The target is a 3-dehydroquinate dehydratase family protein from Lactobacillus iners. The site is a mostly helical surface where nonpolar side chains lie among polar and charged ones, and the binder is a nanobody of 114 residues. All structures and binding effects described here come from computer modelling, not from experiments.

Target sequence: MQNYEEIIFNNLEKRKVIINQKTTEPEIIAQALKCNNLSQMMEWRIDYYEHATEIDRLLALNQQIHQQAPQLQILTTFRSQKLGGKTELCSEDAYLNLVELLINFNFGTAIDIELDHTPDRVNDLIKKAKNKHLLIREYHN

Starting nanobody: QVQLQESGGGLVQAGGSLRLSCAASGSSSRFSAGGWYRQAPGKQREFVAISVSTIIKYAGSVKGRFTISRDNAKNTVYLQMNSLEPEDTAVYYCNVFYGLTSYWGQGTQVTVSA

Predicted starting complex, target first:
């Protein structure tokens, strides 16, 4: 019934996650509540959210999720369109900026970082995530 | 086209205050988010604060001492820095967003003497 996936974090640690690929705010929140009730880590595929590029709405939705599911462990993932994601961004810079915002605003306890981007920017994001003690899923082709 | 004018930096004694300003021009729309980063010599650029609509986030090291605010009519973001410490010495960079595209100021020096 739930869409489970095993994820390797920090190139070492395996965890099972329930994937949230919902598109609307009520559906995203409902899935988060379900994961919270099951005490299961959720992967939030932000690229499926219909307002994924509207920073104010994305941050407000994140606040609602944390208010309603305060114990939920979240892997936050924006999958770029070139790697099969559902929201096209105008540039690589937009992808990197979005990931940095997810880290800065503490969207989850884990972050997905696509490695196939400008190396210096990717390395800076990994370092920022490590400094915040986030679990990291490094994603590549 | 987008240009950022930063101001308000300088030299101050520990315990003092400074107010940084960053005014955006060259676009007809308002920026969607505005924030501040800083870089001390020999260190990586680090996040300080960001404002997105009514949502504000601070780095832990500045929370309670720094206050970010914005004036949408002037398309300007501010950083009020109180109780300054020598560790706050850095070049401070304004960062604004139009959508997910970000623009950076050229930096303003803040020096806090003991």
């Amino acid at each position: 019934m739930q869409n489970y996936e095993e994820i390797i974090f920090n190139n070492l640690e395996k965890r099972k996650v329930i994937i949230n690929q919902k598109t609307t705010e009520p559906e995203i929140i409902a899935q988060a509540l379900k994961c919270n009730n099951l005490s299961q880590m959720m992967e939030w595929r932000i690229d499926y959210y219909e307002h994924a590029t509207e920073i104010d709405r994305l941050l407000a939705l994140n606040q609602q999720i944390h208010q309603q599911a305060p114990q939920l462990q979240i892997l936050t993932t924006f999958r770029s369109q070139k790697l099969g994601g559902k929201t096209e961004l105008c540039s690589e810079d937009a992808y990197l900026n979005l990931v940095e915002l997810l880290i800065n605003f503490n969207f989850g306890t884990a972050i997905d970082i696509e490695l196939d981007h400008t190396p210096d920017r990717v390395n800076d994001l990994i370092k920022k995530a490590k400094n915040k003690h986030l679990l990291i899923r490094e994603y590549h082709n | 086209q987008v240009q950022l004018q930063e101001s308000g930096g300088g030299l101050v004694q520990a315990g003092g205050s400074l107010r940084l300003s960053c005014a955006a021009s060259g676009s007809s729309s308002r920026f969607s988010a505005g924030g501040w980063y800083r870089q001390a010599p020999g260190k990586q650029r680090e996040f300080v604060a960001i404002s997105v609509s009514t949502i504000i986030k601070y780095a832990g090291s500045v929370k309670g001492r720094f206050t970010i605010s914005r004036d949408n009519a002037k398309n300007t973001v501010y950083l009020q820095m109180n109780s300054l410490e020598p560790e706050d010495t850095a070049v401070y960079y304004c960062n604004v967003f139009y959508g997910l595209t970000s623009y950076w100021g050229q930096g303003t020096q803040v020096t806090v003497s003991a």

Residues are numbered sequentially along each chain, not by an antibody scheme. In the starting model, the binder's CDR2 loop sets Ile50, Val52 and Lys57 against target Phe105. Val52 also meets target Ile55, Asp56 and Leu59, while the binder's own Ile55 meets target Leu59, Ala60 and Gln63.

In CDR3, binder Phe97 lies against target Ile55, Asn97 and Leu101, and binder Leu100 against target Thr53, Ile55, Ala94 and Leu98. The Leu100 backbone and binder Ser102 hydrogen-bond to target Asn97. From the framework, Tyr37 hydrogen-bonds to target Glu100 and Asn104, Gln44 bonds to target Asp124 and Lys127, and Phe47 rests on target Asn104.

Each round mutates the binder and compares the result with the parent sequence, the best design up to that point.

Round 1. What does I55L+F97Y+L100F+S102Y do to binding?

Prediction: Computed binding goes down sharply. The model cannot place the variant reliably, so its contacts are unknown. Three CDR3 residues that meet target Asn97 all grow, which may crowd that helix, but the CDR2 mutation could also contribute.

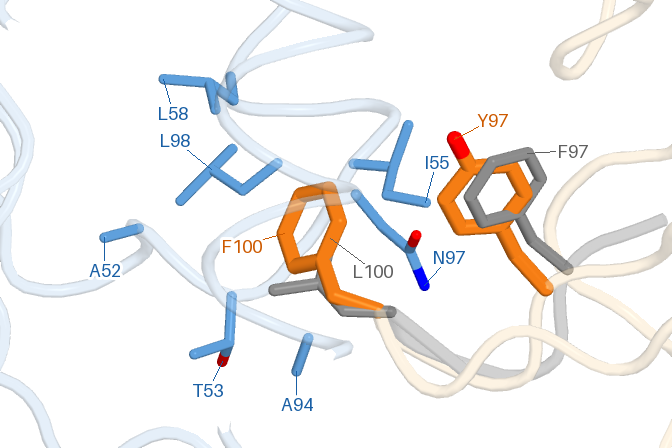
Binder L100F and F97Y near target Ile55, Asn97 and Leu98, with old side chains gray, new ones orange and target residues blue. The close-ups each come from a single predicted structure, whose polar contacts are dashed; the text goes by what most predictions agree on, which may be fewer bonds.

Round 2. How does I50L+I55V+G99R compare with the parent sequence?

Prediction: It underperforms badly in silico, with no dependable binding geometry. The CDR2 mutations reshape side chains facing target Phe105 and Leu59. Binder Gly99 only grazes target Ile55, and a long, charged arginine may be hard to fit beside that nonpolar residue.

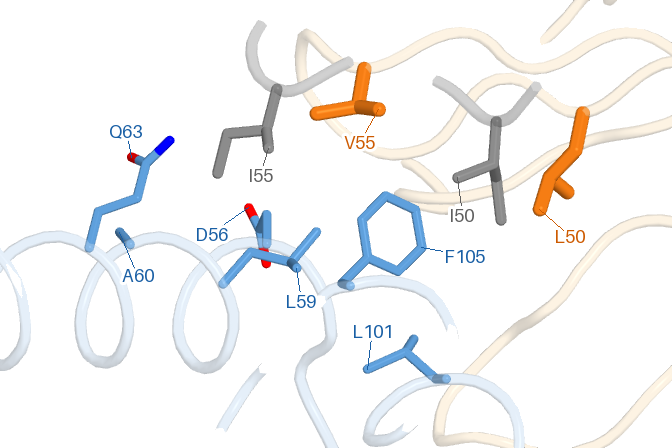
Binder I55V and I50L near target Leu59, Gln63 and Phe105.

Round 3. What follows from S32T+F97V+L100I?

Prediction: Predicted affinity falls steeply, and the docking is uncertain. All three mutated residues originally touch target Ile55, though Ser32 in CDR1 does so only lightly. Valine and isoleucine remain nonpolar but branch close to the backbone, so they may not reach where binder Phe97 and Leu100 do.

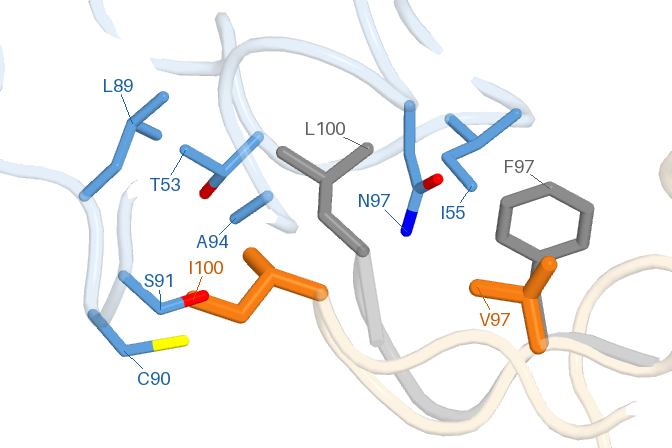
Binder L100I and F97V, overlaid on the parent's pose, near target Thr53, Ile55, Ala94 and Asn97.

Round 4. How does the model respond to V52L+F97P+G99P+L100I?

Prediction: The set is strongly disfavored by the calculation, which finds no trustworthy complex. The ring that covers target Leu101 is removed, and two prolines restrict CDR3. They could distort the backbone that bonds to target Asn97, though the accompanying mutations prevent a firm assignment.

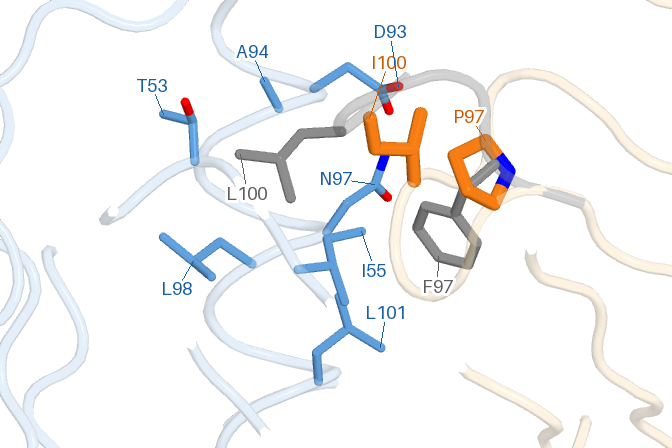
Binder L100I and F97P, overlaid on the parent's pose, near target Ile55, Asn97, Leu98 and Leu101.

Round 5. What is the effect of V52P+S53T+S102P?

Prediction: These mutations are predicted to weaken binding greatly, and the starting design remains the parent sequence. No reliable arrangement emerges. Proline may bend CDR2 where it faces target Leu59 and Phe105, and at binder position 102 it cannot supply serine's hydrogen bond to target Asn97.

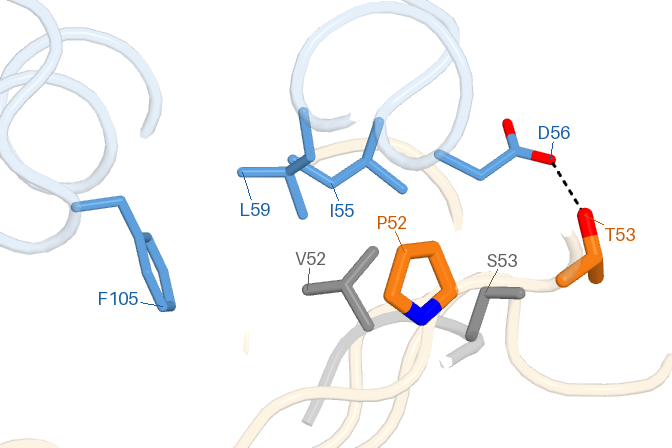
Binder V52P and S53T near target Ile55, Asp56, Leu59 and Phe105.

Round 6. What happens with I55S+I56E+K57R+S102A?

Prediction: Predicted affinity rises sharply, and this variant becomes the parent sequence. Binder Ser55 trades isoleucine's nonpolar contacts for a hydrogen bond to target Gln63. Arg57 lies against target Phe105 as lysine did, and its flat, charged end may suit an aromatic ring. Binder Glu56 now brushes that ring too.

Binder Ala102 gives up the bond to target Asn97, Tyr37 loses its bond to target Asn104, and Gln44 lets go of target Lys127. The contacts alone do not explain so large a gain, and no single mutation can be credited.

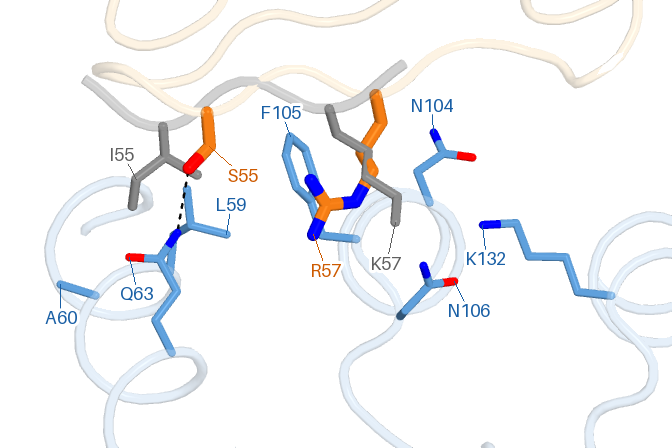
Binder I55S and K57R near target Leu59, Gln63 and Phe105.

Round 7. Where does S53P+L100F+T101V leave the design?

Prediction: Computed binding goes down, so the parent sequence is kept. Binder Pro53 sits more fully against target Asp56, and Phe100 keeps leucine's contacts while also reaching target Leu101. Binder Val101 still skims target Cys90 but no longer Asn97. Meanwhile, binder Val52 loses target Ile55, and Ser55 loses its bond to target Gln63. Extra contact in one place may come at the cost of fit elsewhere.

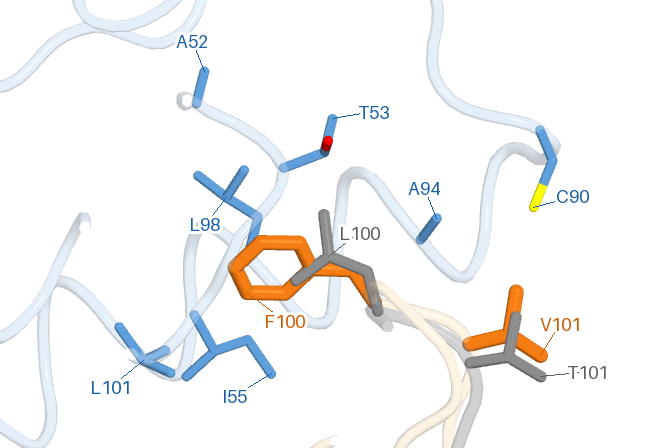
Binder L100F and T101V near target Cys90, Ala94, Leu98 and Leu101.

Round 8. How does V52Y+E56L+F97S+A102Q fare?

Prediction: The calculation disfavors it heavily and cannot settle on a complex. Tyrosine may be too large for valine's place among target Ile55, Asp56, Leu59 and Phe105. Serine, in turn, offers little to replace the ring of binder Phe97 against target Ile55 and Asn97.

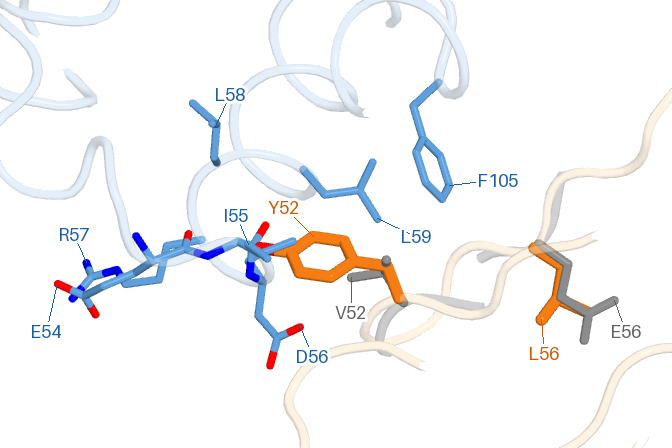
Binder V52Y and E56L, overlaid on the parent's pose, near target Asp56, Leu59 and Phe105.

Round 9. What comes of S53G+R57G+T101V?

Prediction: Predicted affinity drops a long way. Binder Gly57 keeps only a faint touch on target Phe105, and Gly53 loses serine's light contact with target Asp56. Val101 behaves much like threonine, while binder Tyr37 gains contact with target Glu100. Uncovering Phe105 is a plausible cause, and two glycines may also loosen CDR2.

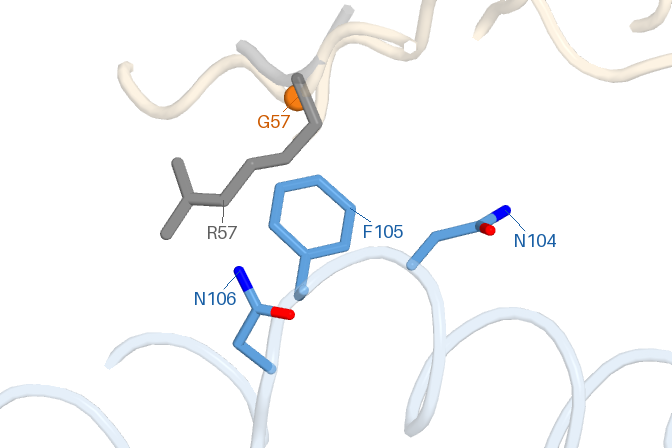
Binder R57G near target Asn104, Phe105 and Asn106.

Round 10. How does V52G+F97R+T101S+A102S affect binding?

Prediction: It is predicted to weaken binding severely, and the binder's position is unresolved. Glycine removes the side chain facing target Leu59 and Phe105, while arginine brings a charge next to nonpolar target Ile55. Either could matter more than the small changes at binder positions 101 and 102, which have only glancing contacts.

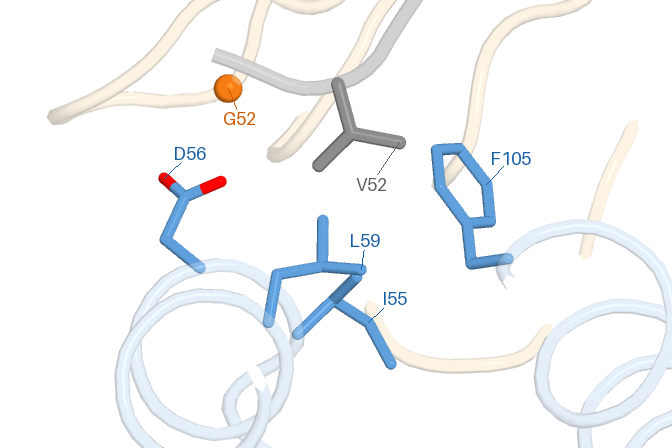
Binder V52G near target Ile55, Asp56, Leu59 and Phe105.

Round 11. What does the calculation make of S32I+R57Y+F97W+L100M?

Prediction: The variant underperforms by a wide margin in silico and has no credible docking. Binder positions 32, 97 and 100 all border target Ile55, so larger or longer side chains may compete for room. Tyrosine also replaces the arginine on target Phe105.

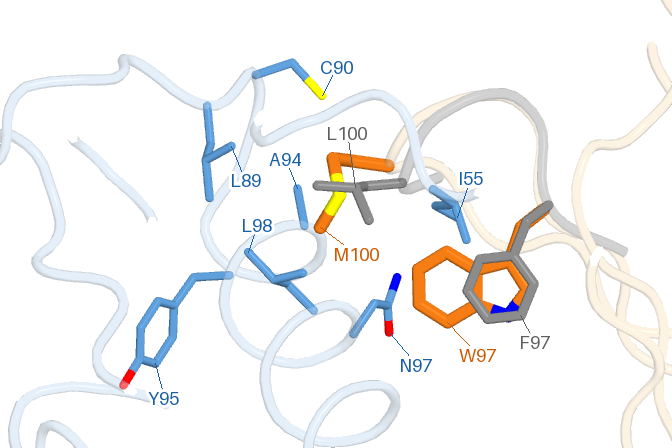
Binder L100M and F97W, overlaid on the parent's pose, near target Ile55, Ala94, Asn97 and Leu98.

Round 12. What results from S32V+V52I+S55I+F97W?

Prediction: Computed binding falls far below that of the parent sequence, which is still the round 6 design. The model offers no firm placement. Every mutation adds bulk, three of them beside target Ile55, so crowding is again possible. S55I also removes the hydroxyl that bonds to target Gln63.

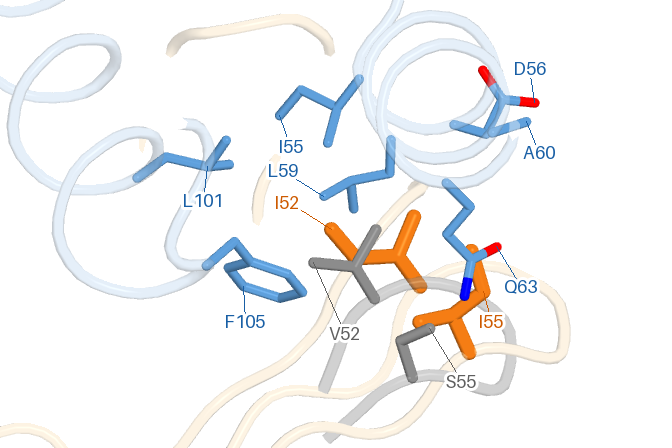
Binder V52I and S55I near target Ile55, Leu59, Gln63 and Phe105.

Round 13. What is the outcome of R30S+V52A+S55I?

Prediction: The set is favored by the calculation and becomes the new parent sequence. Of valine's partners, binder Ala52 keeps only target Phe105. Binder Ile55 replaces the Gln63 hydrogen bond with nonpolar contact on target Leu59 and Phe105. Position 30 in CDR1 has no lasting contact before or after.

Binder Tyr37 regains its bond to target Asn104 and Phe97 regains target Leu101, while Phe97 and Leu100 both leave target Ile55. S55I also appears in round 12, so its presence alone does not decide the outcome. A smaller residue at position 52 may give the isoleucine room to reach target Phe105.

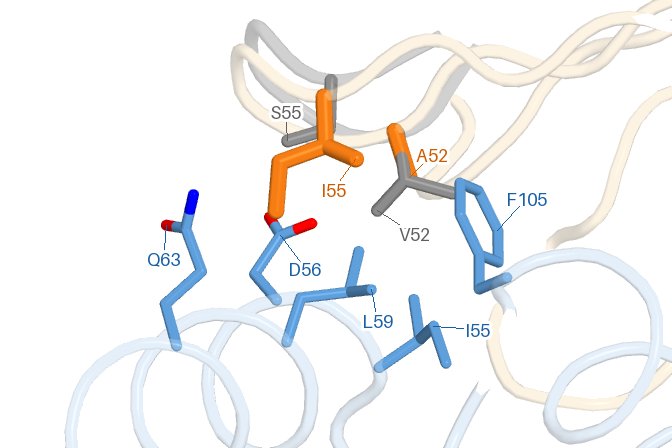
Binder V52A and S55I near target Leu59, Gln63 and Phe105.

Round 14. How does I50F+R57N+T101I perform?

Prediction: Predicted affinity falls markedly. Binder Phe50 and Asn57 both stay against target Phe105, and Ile101 now presses on target Cys90 and Ala94. Binder Ala33 and Phe97 pick up target Ile55, and Ser53 closes on target Asp56. However, binder Tyr37 loses its bonds to target Glu100 and Asn104, and Phe47 leaves target Asn104. The added bulk may tilt the framework away, costing more than the new contacts return.

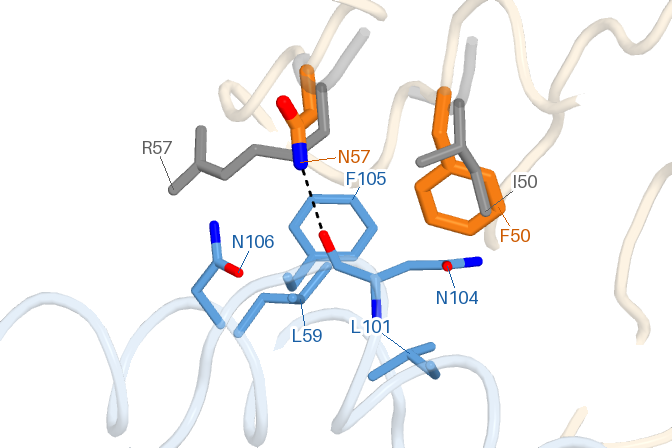
Binder I50F and R57N near target Leu101, Asn104 and Phe105.

Round 15. What does I50F+S51D+S53L+L100I bring about?

Prediction: It greatly underperforms in silico, without a convincing complex, and the parent sequence stands. The CDR2 mutations put a larger ring and a negative charge near target Phe105, and a nonpolar leucine beside target Asp56. Isoleucine may also fit less well than leucine among target Thr53, Ala94 and Leu98. These possibilities cannot be separated.

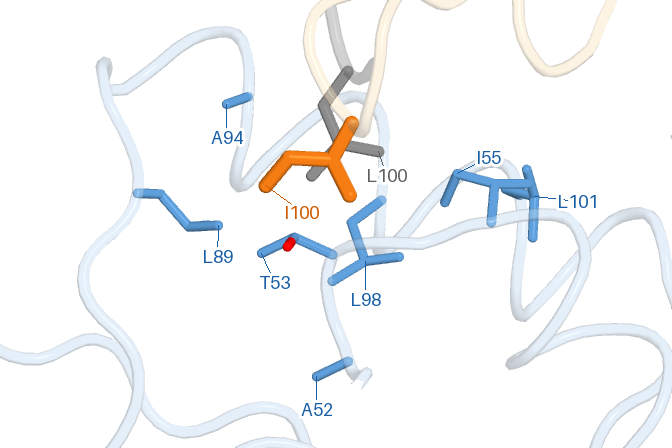
Binder L100I, near target Thr53, Ala94 and Leu98.

The best design overall comes from round 13. It carries R30S+V52A+I56E+K57R+S102A, with binder position 55 back at isoleucine. Its interface is modelled with confidence, and its predicted binding is far stronger than that of the starting nanobody.

Final nanobody: QVQLQESGGGLVQAGGSLRLSCAASGSSSSFSAGGWYRQAPGKQREFVAISASTIERYAGSVKGRFTISRDNAKNTVYLQMNSLEPEDTAVYYCNVFYGLTAYWGQGTQVTVSA

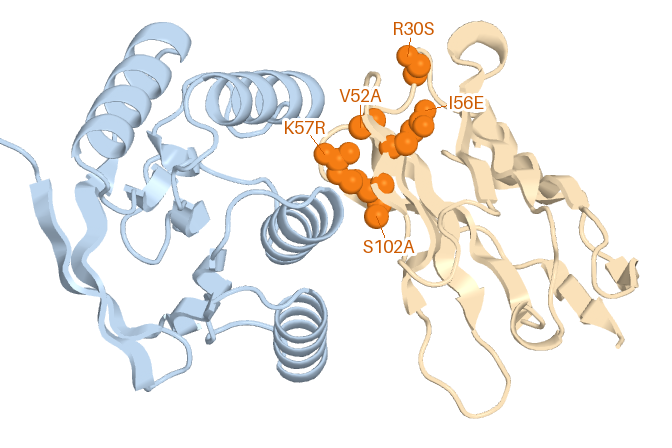
The whole final complex, with the target pale blue, the binder pale orange and side chains that differ from the start as orange spheres.

The predictions favor a binder that surrounds target Phe105 with CDR2 side chains: a medium-sized nonpolar Ile50, a small Ala52, an Ile55 that also reaches target Leu59, and a long Arg57. Serine is a polar alternative at position 55, bonding to target Gln63 in a design that retains Val52.

In CDR3, they favor the ring of Phe97 against target Asn97 and Leu101, and Leu100 among target Thr53, Ala94 and Leu98, with its backbone bonded to Asn97. Every variant that replaces either residue does worse in the calculation. In the framework, the favored design keeps the Tyr37 hydroxyl bonded to target Glu100 and Asn104, with aromatic Phe47 against Asn104.

The predictions argue against extra bulk at binder positions 50 and 52, glycine or asparagine at 57, and new prolines or glycines in the contacting loops. Because mutations always come in groups, these cautions are inferences about each position. Added contacts do not by themselves raise computed binding, and the model appears to prefer side chains that let both loops and the framework sit on the target together.